# Variants of a minibinder against a DUF3830 domain-containing protein

The target is a DUF3830 domain-containing protein from Candidatus Rokubacteria bacterium.

Target sequence: MPRRIELIFDETDTRAIAELHEEEAPQTCKAMWAALEAPMRAKGIHAMFAGREIMIEMPDANRRFDPTTIPPENQTVTPLPGELMWFYFPDHSEVGFPREIYDFAIIYGRDTRILIPQGWVPGNVFATITQGLPEFARCCERVRTEGLKSFTVRRVT

Starting binder sequence: KDFPQDDLAFFVTNFRSQKELLEDAGVSDEEISRFLLKFALNFVKHEAKKYGYSKEEMKELFRVALERVGIDKHQKGVLEMYRRLQ

Folding the sequences together gives this model.
């Protein structure tokens, strides 16, 4: 049975459960599991380009892995609803962020296309929500209209 | 020009959210303003048509949004420079 993680929209305590794709994305899953030794608590921001995507920038406390060691694994530019994605953007990357980004992404709906001004950006699909997506997705929609919201991500043990 | 309120509200909310995250990360007001200006111009160049706007229309929409976010509070002339850039 694959390892599982829990996603929590903190304001309403709305929860979803995702299963890790251990065979398809083994190094990504290893890194994300290690990162979640302690729960990850962070604000999520809604994408402006990609569609129905929440980006959680992983805080320093959850960066207990070397992102340069994670190879392309189970990549897509057209993720499905419920998929969790990993992206790494180095400092001063072509993406243009003013600092490095450890991007934990939640795809909460249909028709997401990871296309930015610089082109298509493949990401590693490392997990899929198997429980609670409809209610959790409604919470994610609120990020679009209300701004930053607090999320907690943790291991299911 | 009058813009649909939902579009303007979304972009104001998102730019404000981006600014807040960068502030929390310790990025200076000057660098935040430069980043958001560059981000907005890139979005105009590549996404205006997808939202049903001309580039000129979306550029003005984003000028209004950036003004509401207040990126010019500590960066005199930044919105003037934005208007002149292509």
């Amino acid at each position: 049975m694959p390892r599982r993680i829990e996603l929590i929209f903190d304001e309403t305590d709305t929860r979803a459960i995702a299963e890790l794709h251990e065979e398809e994305a083994p190094q990504t899953c290893k890194a994300m599991w290690a990162a979640l030794e302690a729960p990850m608590r962070a604000k999520g921001i809604h994408a402006m380009f990609a569609g129905r995507e929440i980006m959680i920038e992983m805080p320093d406390a959850n960066r207990r892995f070397d992102p340069t060691t994670i190879p392309p694994e189970n990549q897509t530019v057209t993720p499905l609803p419920g998929e969790l994605m990993w992206f790494y953007f180095p400092d001063h990357s072509e993406v243009g962020f003013p600092r490095e980004i450890y991007d934990f992404a939640i795809i909460y709906g249909r028709d997401t296309r990871i296309l930015i001004p610089q082109g298509w950006v493949p990401g590693n699909v490392f997990a899929t929500i198997t429980q609670g997506l409809p209610e959790f997705a409604r919470c994610c929609e609120r990020v679009r209209t209300e701004g930053l919201k607090s999320f907690t991500v943790r291991r299911v043990t | 020009k009058d813009f649909p309120q939902d579009d303007l509200a979304f972009f104001v909310t998102n730019f404000r959210s981006q600014k807040e995250l960068l502030e929390d990360a310790g990025v200076s007001d000057e660098e935040i303003s430069r980043f958001l200006l560059k981000f907005a111009l890139n979005f105009v160049k590549h996404e205006a048509k997808k939202y049903g706007y001309s580039k000129e229309e979306m550029k003005e929409l984003f000028r209004v949004a950036l003004e509401r976010v207040g990126i010019d509070k500590h960066q005199k002339g930044v919105l003037e420079m934005y208007r002149r850039l292509q």

Every structure and binding effect described here is a computational prediction, not a measurement.

## p.Thr13Leu + p.Gln18Arg

Both replacements lie in binder helix 1, where Thr13 grazes target residues Arg144 to Gly147 and Gln18 rests on target Ile45. Relative to the starting design, which is the current lead, predicted stability is essentially unchanged, and the pair is not kept. Leu13 lies against target Thr145, Glu146 and Gly147, and Arg18 still meets Ile45. Binder Ser17 loses its hydrogen bond to the target Leu148 backbone, which may offset the added packing.

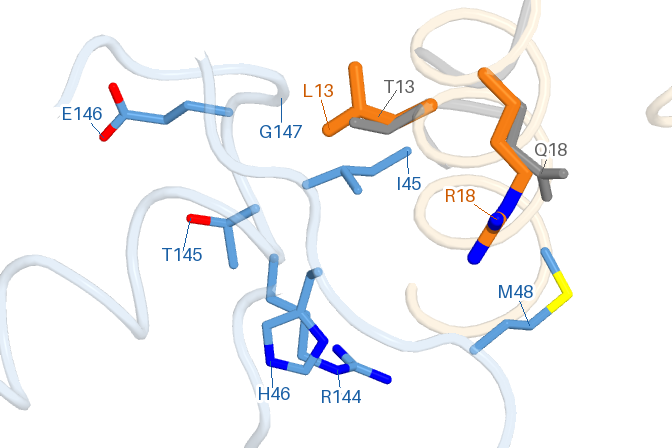
Replacements p.Thr13Leu and p.Gln18Arg near target Ile45, Met48 and Arg144 to Gly147, with old side chains in gray, new ones in orange and target residues in blue. Each close-up shows one of several predicted models, with close polar atoms joined by dashes; the text counts only contacts that most of the models share.

## p.Glu20Gln + p.Glu47Asp

Binder Glu20, in helix 1, forms a salt bridge with target Lys43 and touches Leu148, while Glu47, in helix 2, lies against target Phe49. The variant is predicted neither to stabilize nor to destabilize the complex, so the current lead stays. Gln20 retains only the Leu148 contact, the shorter Asp47 makes no consistent contact, and binder Asp24 also loses its bridge to Lys43. These charge pairs apparently contribute little, perhaps because water competes for them.

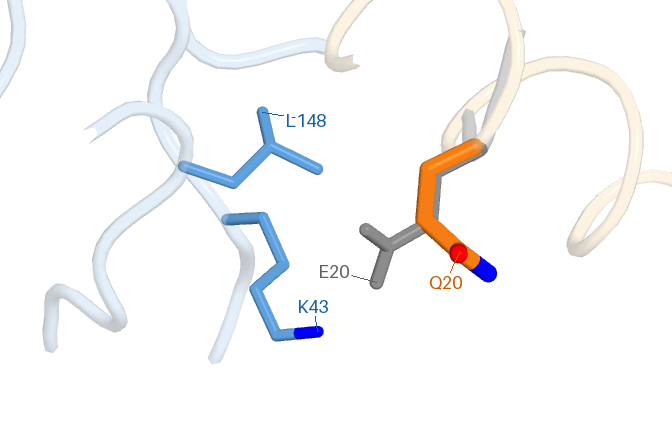
Replacement p.Glu20Gln beside target Lys43 and Leu148.

## p.Phe10Tyr + p.Ser17Asn

In binder helix 1, Phe10 contacts target Met48 and Arg144. Ser17 sits against target Ile45 and Leu148 and hydrogen-bonds to the latter's backbone. Together the replacements are predicted to destabilize the complex severely, and they are dropped. No reliable binding arrangement emerges, so new contacts cannot be described. Either an added hydroxyl beside Met48 or a larger side chain at position 17 could be responsible.

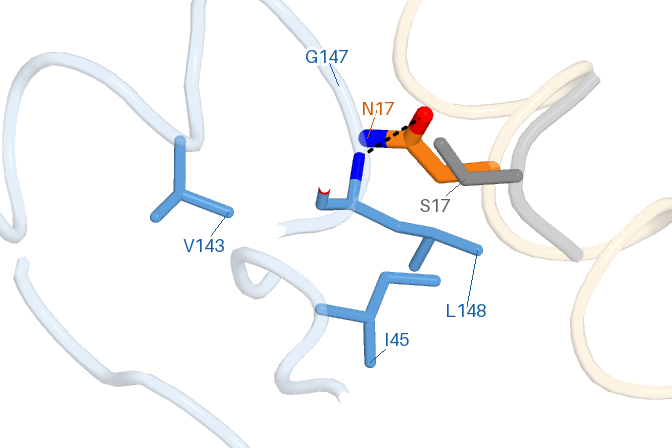
Replacement p.Ser17Asn with target Ile45, Val143, Gly147 and Leu148.

## p.Phe15Leu + p.Phe35Leu

Binder Phe15, in helix 1, touches target Met48, and Phe35, in helix 2, covers the target loop formed by Gly96, Phe97 and Pro98. This pair is predicted to destabilize the complex and is not retained. Leu15 has no lasting target contact, Leu35 reaches only Pro98, and binder Gln18, Leu22 and Ala25 lose their packing. Binder Lys50 and Tyr51 gain hydrogen bonds to the target backbone, but these seem not to make up for the reduced nonpolar coverage.

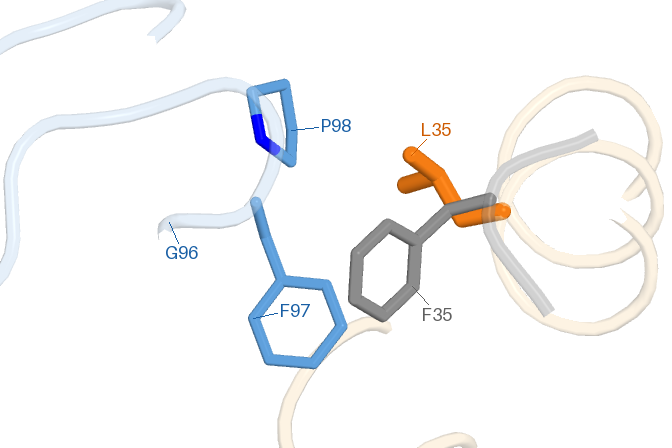
Replacement p.Phe35Leu at target Gly96, Phe97 and Pro98.

## p.Leu21Tyr + p.Tyr51Trp

Leu21 of binder helix 1 packs against target Ile45 and Leu148, whereas Tyr51 of helix 2 only brushes target Met48. Strong destabilization is predicted, leaving the current lead in place. Tyr21 extends its contacts to target Lys43, Met55 and Glu57 and hydrogen-bonds to the Glu57 backbone, while Trp51 makes no regular contact. However, the binder's Ser17 hydrogen bond, Glu20 salt bridge and Ala25 packing disappear. The larger ring may gain its contacts by displacing helix 1.

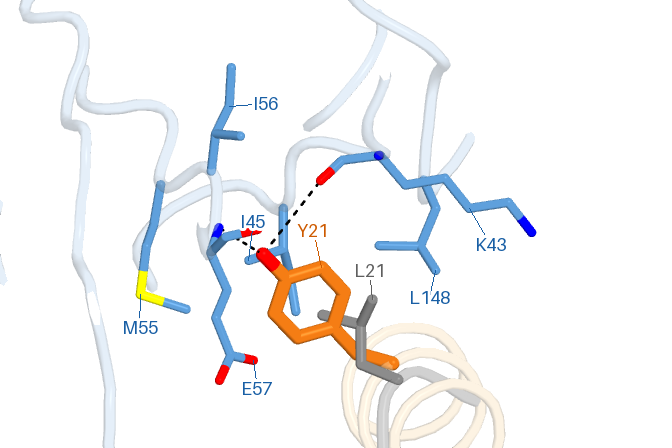
Replacement p.Leu21Tyr among target Lys43, Ile45, Met55, Glu57 and Leu148.

## p.Ser17Tyr + p.His46Phe

Binder Ser17 lies against target Ile45 and Leu148, and binder His46, in helix 2, rests on target Pro117. The two aromatic replacements are predicted to destabilize the complex greatly and are discarded. Both rings keep the original packing partners, but binder residues 14 and 17 lose their hydrogen bonds to the target backbone, and Glu20 loses its salt bridge. Binder Asp7 newly pairs with target Arg144. This rearrangement suggests that bulk at position 17 shifts the helix, although Phe46 may contribute.

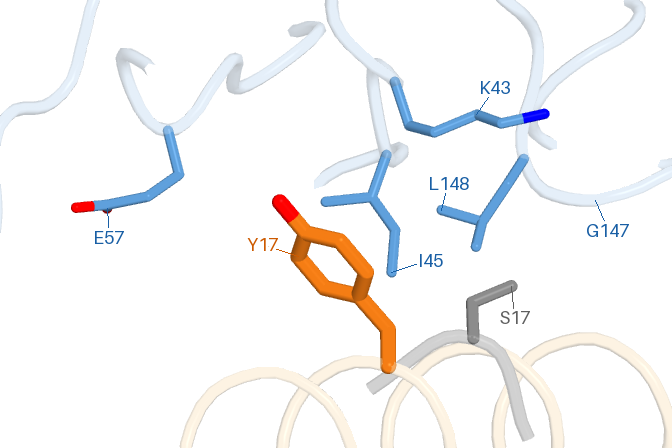
Replacement p.Ser17Tyr with target Lys43, Ile45, Glu57 and Leu148.

## p.Phe11His + p.Ala25Phe

Binder Phe11 contacts target Met48, and Ala25, at the end of helix 1, contacts target Arg99. The prediction is a large destabilization, and neither replacement is carried forward. His11 still meets Met48, and Phe25 adds packing on target Glu57 and a hydrogen bond from its backbone to Arg99, while binder Gln18 leaves Ile45. The contacts do not readily explain so large an effect, though polar histidine may be a poor partner for methionine.

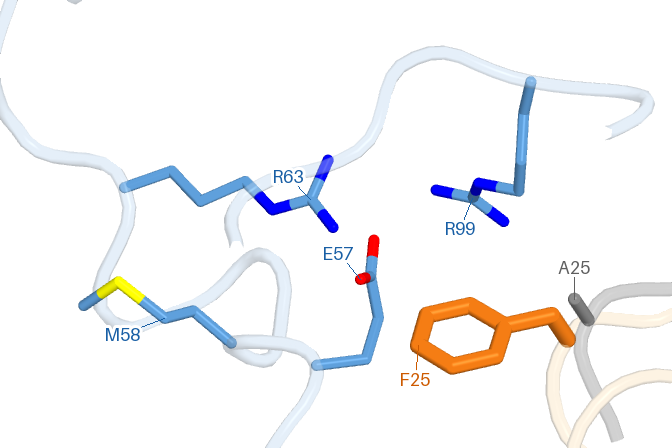
Replacement p.Ala25Phe near target Glu57, Met58, Arg63 and Arg99.

## p.Asp24Glu + p.Val27Met

Binder Asp24, in helix 1, pairs with target Lys43, and Val27, in the following loop, is only marginally in contact with target Arg99. Predicted stability hardly moves, and the current lead is retained. Glu24 preserves the salt bridge and Met27 reaches target Pro98. Binder Leu22 moves from Pro98 to Phe97 and Ala25 leaves Arg99, so packing appears to be redistributed without net gain.

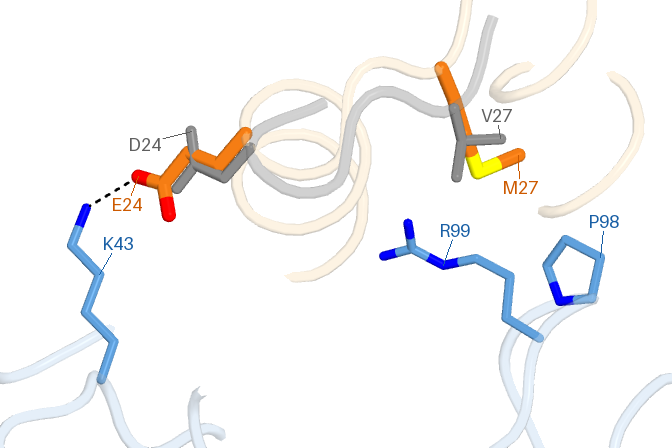
Replacements p.Asp24Glu and p.Val27Met with target Lys43, Pro98 and Arg99.

## p.Ser17Ile + p.His46Tyr

These replacements affect binder Ser17, next to target Ile45 and Leu148, and binder His46, next to target Pro117. They are predicted to destabilize the complex sharply and are set aside. The binder cannot be placed on the target with confidence. Asparagine, tyrosine and isoleucine at position 17 have now all accompanied large losses, which suggests a size limit, although each came with a second replacement.

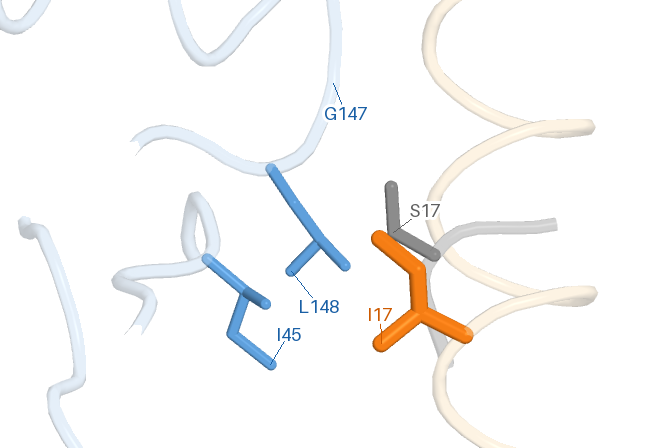
Replacement p.Ser17Ile beside target Ile45, Gly147 and Leu148.

## p.Glu20His + p.Phe39Asp

Binder Glu20 engages target Lys43 and Leu148, and Phe39, in helix 2, packs against target Met48 and Phe49. The complex is predicted to be far less stable, so the variant is rejected. His20 keeps only the Leu148 contact, binder Asp24 releases Lys43, and Asp39 scarcely reaches either nonpolar partner. Because losing both Lys43 bridges was tolerated with p.Glu20Gln, the likelier cause is a short, charged side chain in place of a ring at this hydrophobic patch.

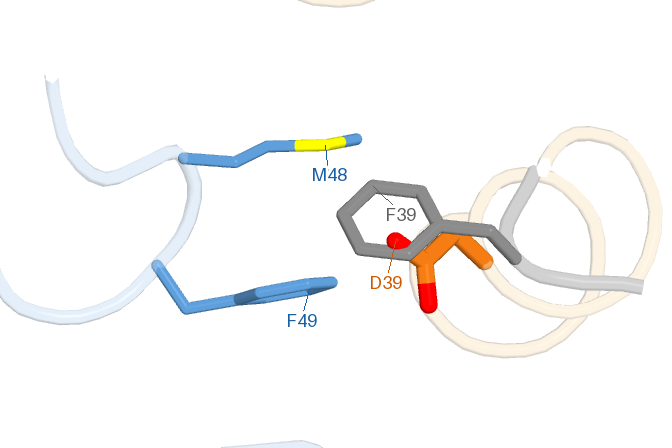
Replacement p.Phe39Asp facing target Met48 and Phe49.

## p.Phe43Tyr + p.Tyr51Phe

In binder helix 2, Phe43 contacts target Met48 and Phe49, and Tyr51 skims Met48. No appreciable change in stability is predicted, and the current lead stands. Tyr43 keeps Phe49 and exchanges Met48 for target Ile116 and Pro117, while binder Asn42 loses Pro117 and Phe51 has no persistent contact. The gains and losses plausibly cancel.

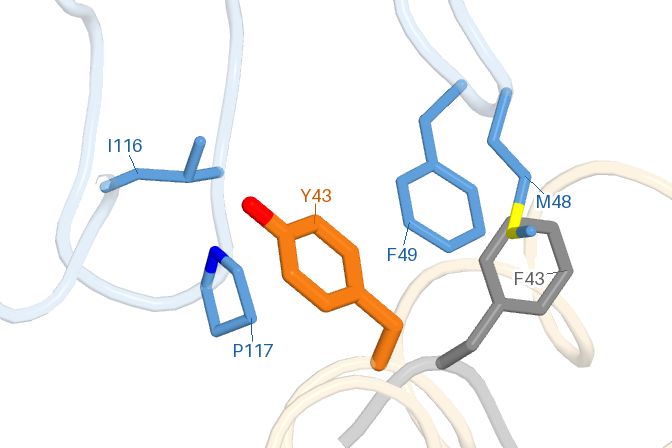
Replacement p.Phe43Tyr with target Met48, Phe49, Ile116 and Pro117.

## p.Gln18Phe + p.Tyr51Val

Binder Gln18 rests on target Ile45, and binder Tyr51 lies at the fringe of target Met48. This combination is predicted to destabilize the complex and is not adopted. Phe18 still contacts Ile45, Val51 makes no steady contact, and packing shifts around target Phe97 to Arg99. These changes offer no clear explanation, though β-branched valine may suit helix 2 poorly.

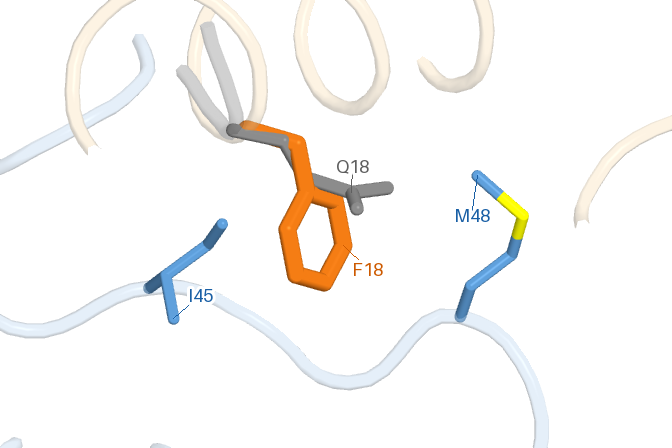
Replacement p.Gln18Phe near target Ile45 and Met48.

## p.Asn14Lys + p.Leu21Ala

Binder Asn14, in helix 1, hydrogen-bonds to the backbone of target His46 and touches Met48. Binder Leu21 packs against target Ile45 and Leu148. A major destabilization is predicted, and the pair is dropped. The model gives no dependable bound arrangement. Lysine is probably too long to reproduce the amide's hydrogen bond, and alanine too short to cover the two aliphatic residues, but their effects cannot be separated.

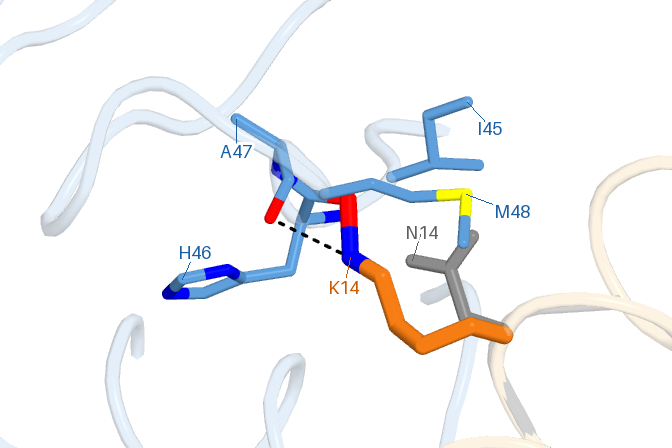
Replacement p.Asn14Lys beside target Ile45, His46, Ala47 and Met48.

## p.Gln18Met + p.Leu22Asp

In binder helix 1, Gln18 contacts target Ile45 and Leu22 contacts target Pro98. The variant is predicted to leave stability about where it was and is not kept. Met18 makes only glancing contacts, while Asp22 forms a salt bridge with target Arg99. Binder Asn14 switches its hydrogen bond from the target His46 backbone to that of Arg144, and binder Phe10 and Phe15 leave Met48. Position 22 seems to accept a polar residue, with any benefit possibly offset by the lost packing.

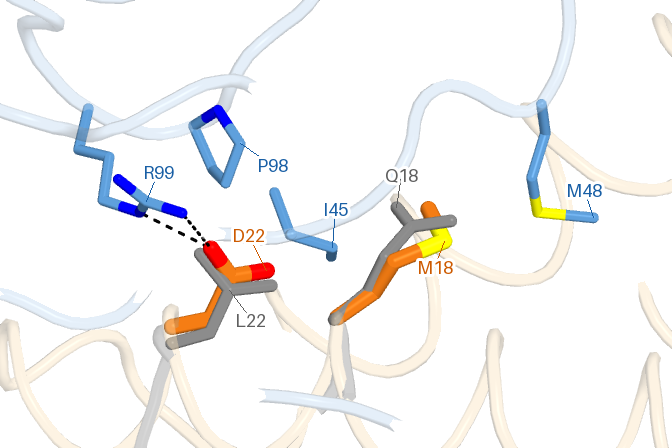
Replacements p.Gln18Met and p.Leu22Asp with target Ile45, Met48, Pro98 and Arg99.

## p.Phe10Leu + p.His46Gln

Binder Phe10 lies against target Met48 and Arg144, and binder His46 against target Pro117. The pair is predicted to stabilize the complex, and this variant becomes the current lead. Leu10 keeps both partners, Gln46 adds target Phe49, and binder Asn14 gains packing on Ile45. The binder gives up the Ser17 hydrogen bond, the Phe15 contact with Met48 and the Phe39 contact with Phe49, so these appear dispensable. Slimmer, more flexible side chains may let the helices seat better, although neither replacement can be credited alone.

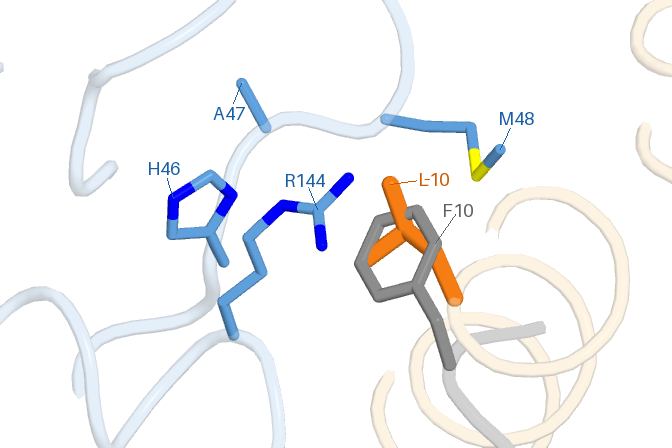
Replacement p.Phe10Leu with target His46, Ala47, Met48 and Arg144.

## p.Gln18Ala + p.Lys49Met

In the new current lead, Gln18 packs on target Ile45, and Lys49, in helix 2, only just reaches target Pro117. The predicted effect is neutral, and neither replacement is retained. Ala18 keeps a faint contact with Ile45, Met49 has no stable partner, and binder Asn14 loses its Ile45 packing. Neither original side chain appears to contribute much.

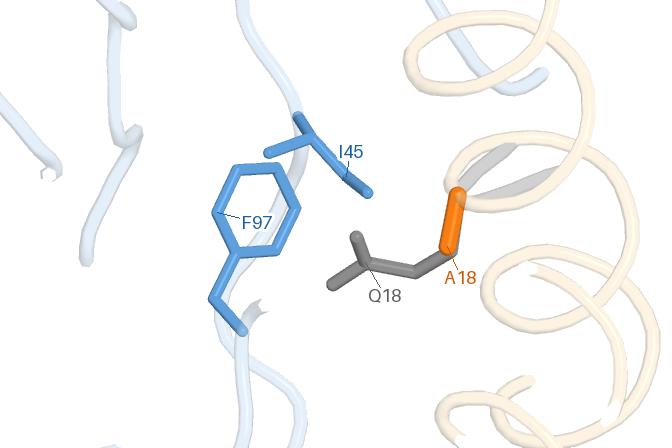
Replacement p.Gln18Ala near target Ile45 and Phe97.

## p.Leu22Ser + p.Lys49Arg

Binder Leu22 rests on target Pro98, and binder Lys49 lightly touches target Pro117. These replacements are predicted to stabilize the complex, and both join p.Phe10Leu and p.His46Gln in the current lead. Ser22 hydrogen-bonds to target Arg99. Arg49 packs on Pro117 and hydrogen-bonds to the backbone of target Ile116 and Pro117, while binder Gln46 gains a bond to the target Leu115 backbone. A guanidinium group can donate to several carbonyls at once, which probably suits this loop, though Ser22 may share the credit.

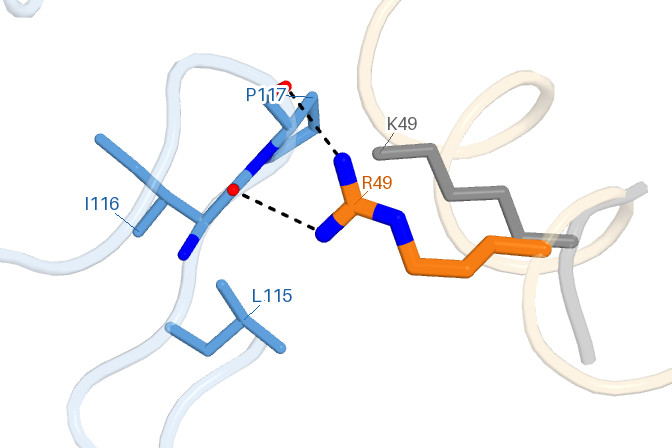
Replacement p.Lys49Arg at target Leu115, Ile116 and Pro117.

## p.Phe11Thr + p.Asp24Tyr

Binder Phe11 packs against target Met48, and binder Asp24 forms a salt bridge with target Lys43. The variant is predicted to destabilize the complex drastically, and the current lead is kept. No trustworthy pose is obtained. Since the bridge was expendable earlier and p.Phe11His also accompanied a large loss, removal of the phenyl ring is the leading suspect, but crowding by Tyr24 cannot be excluded.

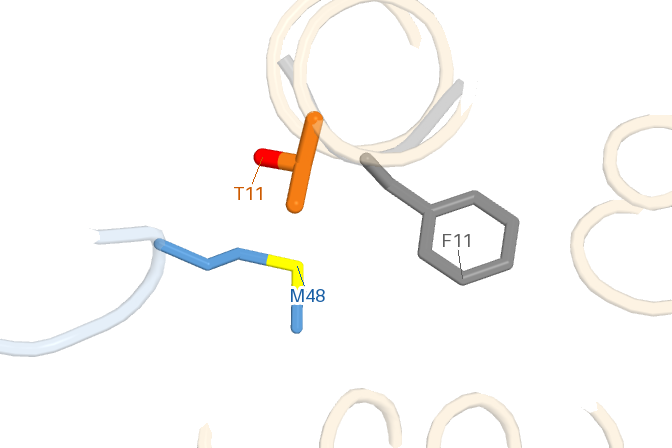
Replacement p.Phe11Thr beside target Met48, with the variant superposed on the current lead's pose.

## Final design and target preferences

The best design carries p.Phe10Leu + p.Leu22Ser + p.His46Gln + p.Lys49Arg. It has a confidently modelled interface and is predicted to form a more stable complex than the starting design.

Final binder sequence: KDFPQDDLALFVTNFRSQKELSEDAGVSDEEISRFLLKFALNFVKQEARKYGYSKEEMKELFRVALERVGIDKHQKGVLEMYRRLQ

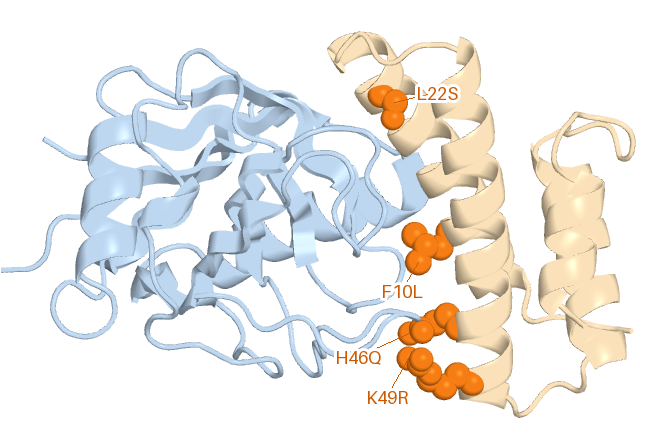
The final complex, with the target in pale blue, the binder in pale orange and side chains that differ from the start as orange spheres.

The predictions favor a hydrophobic cluster around target Met48, formed by binder Leu10, Phe11, Phe39 and Phe43, with Phe35 covering target Gly96 to Pro98. Along helix 1, they favor Asn14 bonded to the target His46 backbone, a small residue at 17, and a medium-sized aliphatic residue at 21 against target Ile45 and Leu148. Around this core, they favor polar groups with specific partners: binder Ser22 for target Arg99, and binder Gln46 and Arg49 for the backbone of target Leu115 to Pro117. Binder position 18 accepts several non-aromatic side chains, and the salt bridges to target Lys43 appear optional.

The predictions disfavor enlarging binder residue 17, making residue 21 much larger or smaller, placing lysine at 14, shrinking Phe35, and putting polar or charged residues at 11 or 39. Extra contacts from bulky rings at 21 or 25 bring no predicted gain. Because every variant combines two replacements, these preferences for individual positions remain inferences.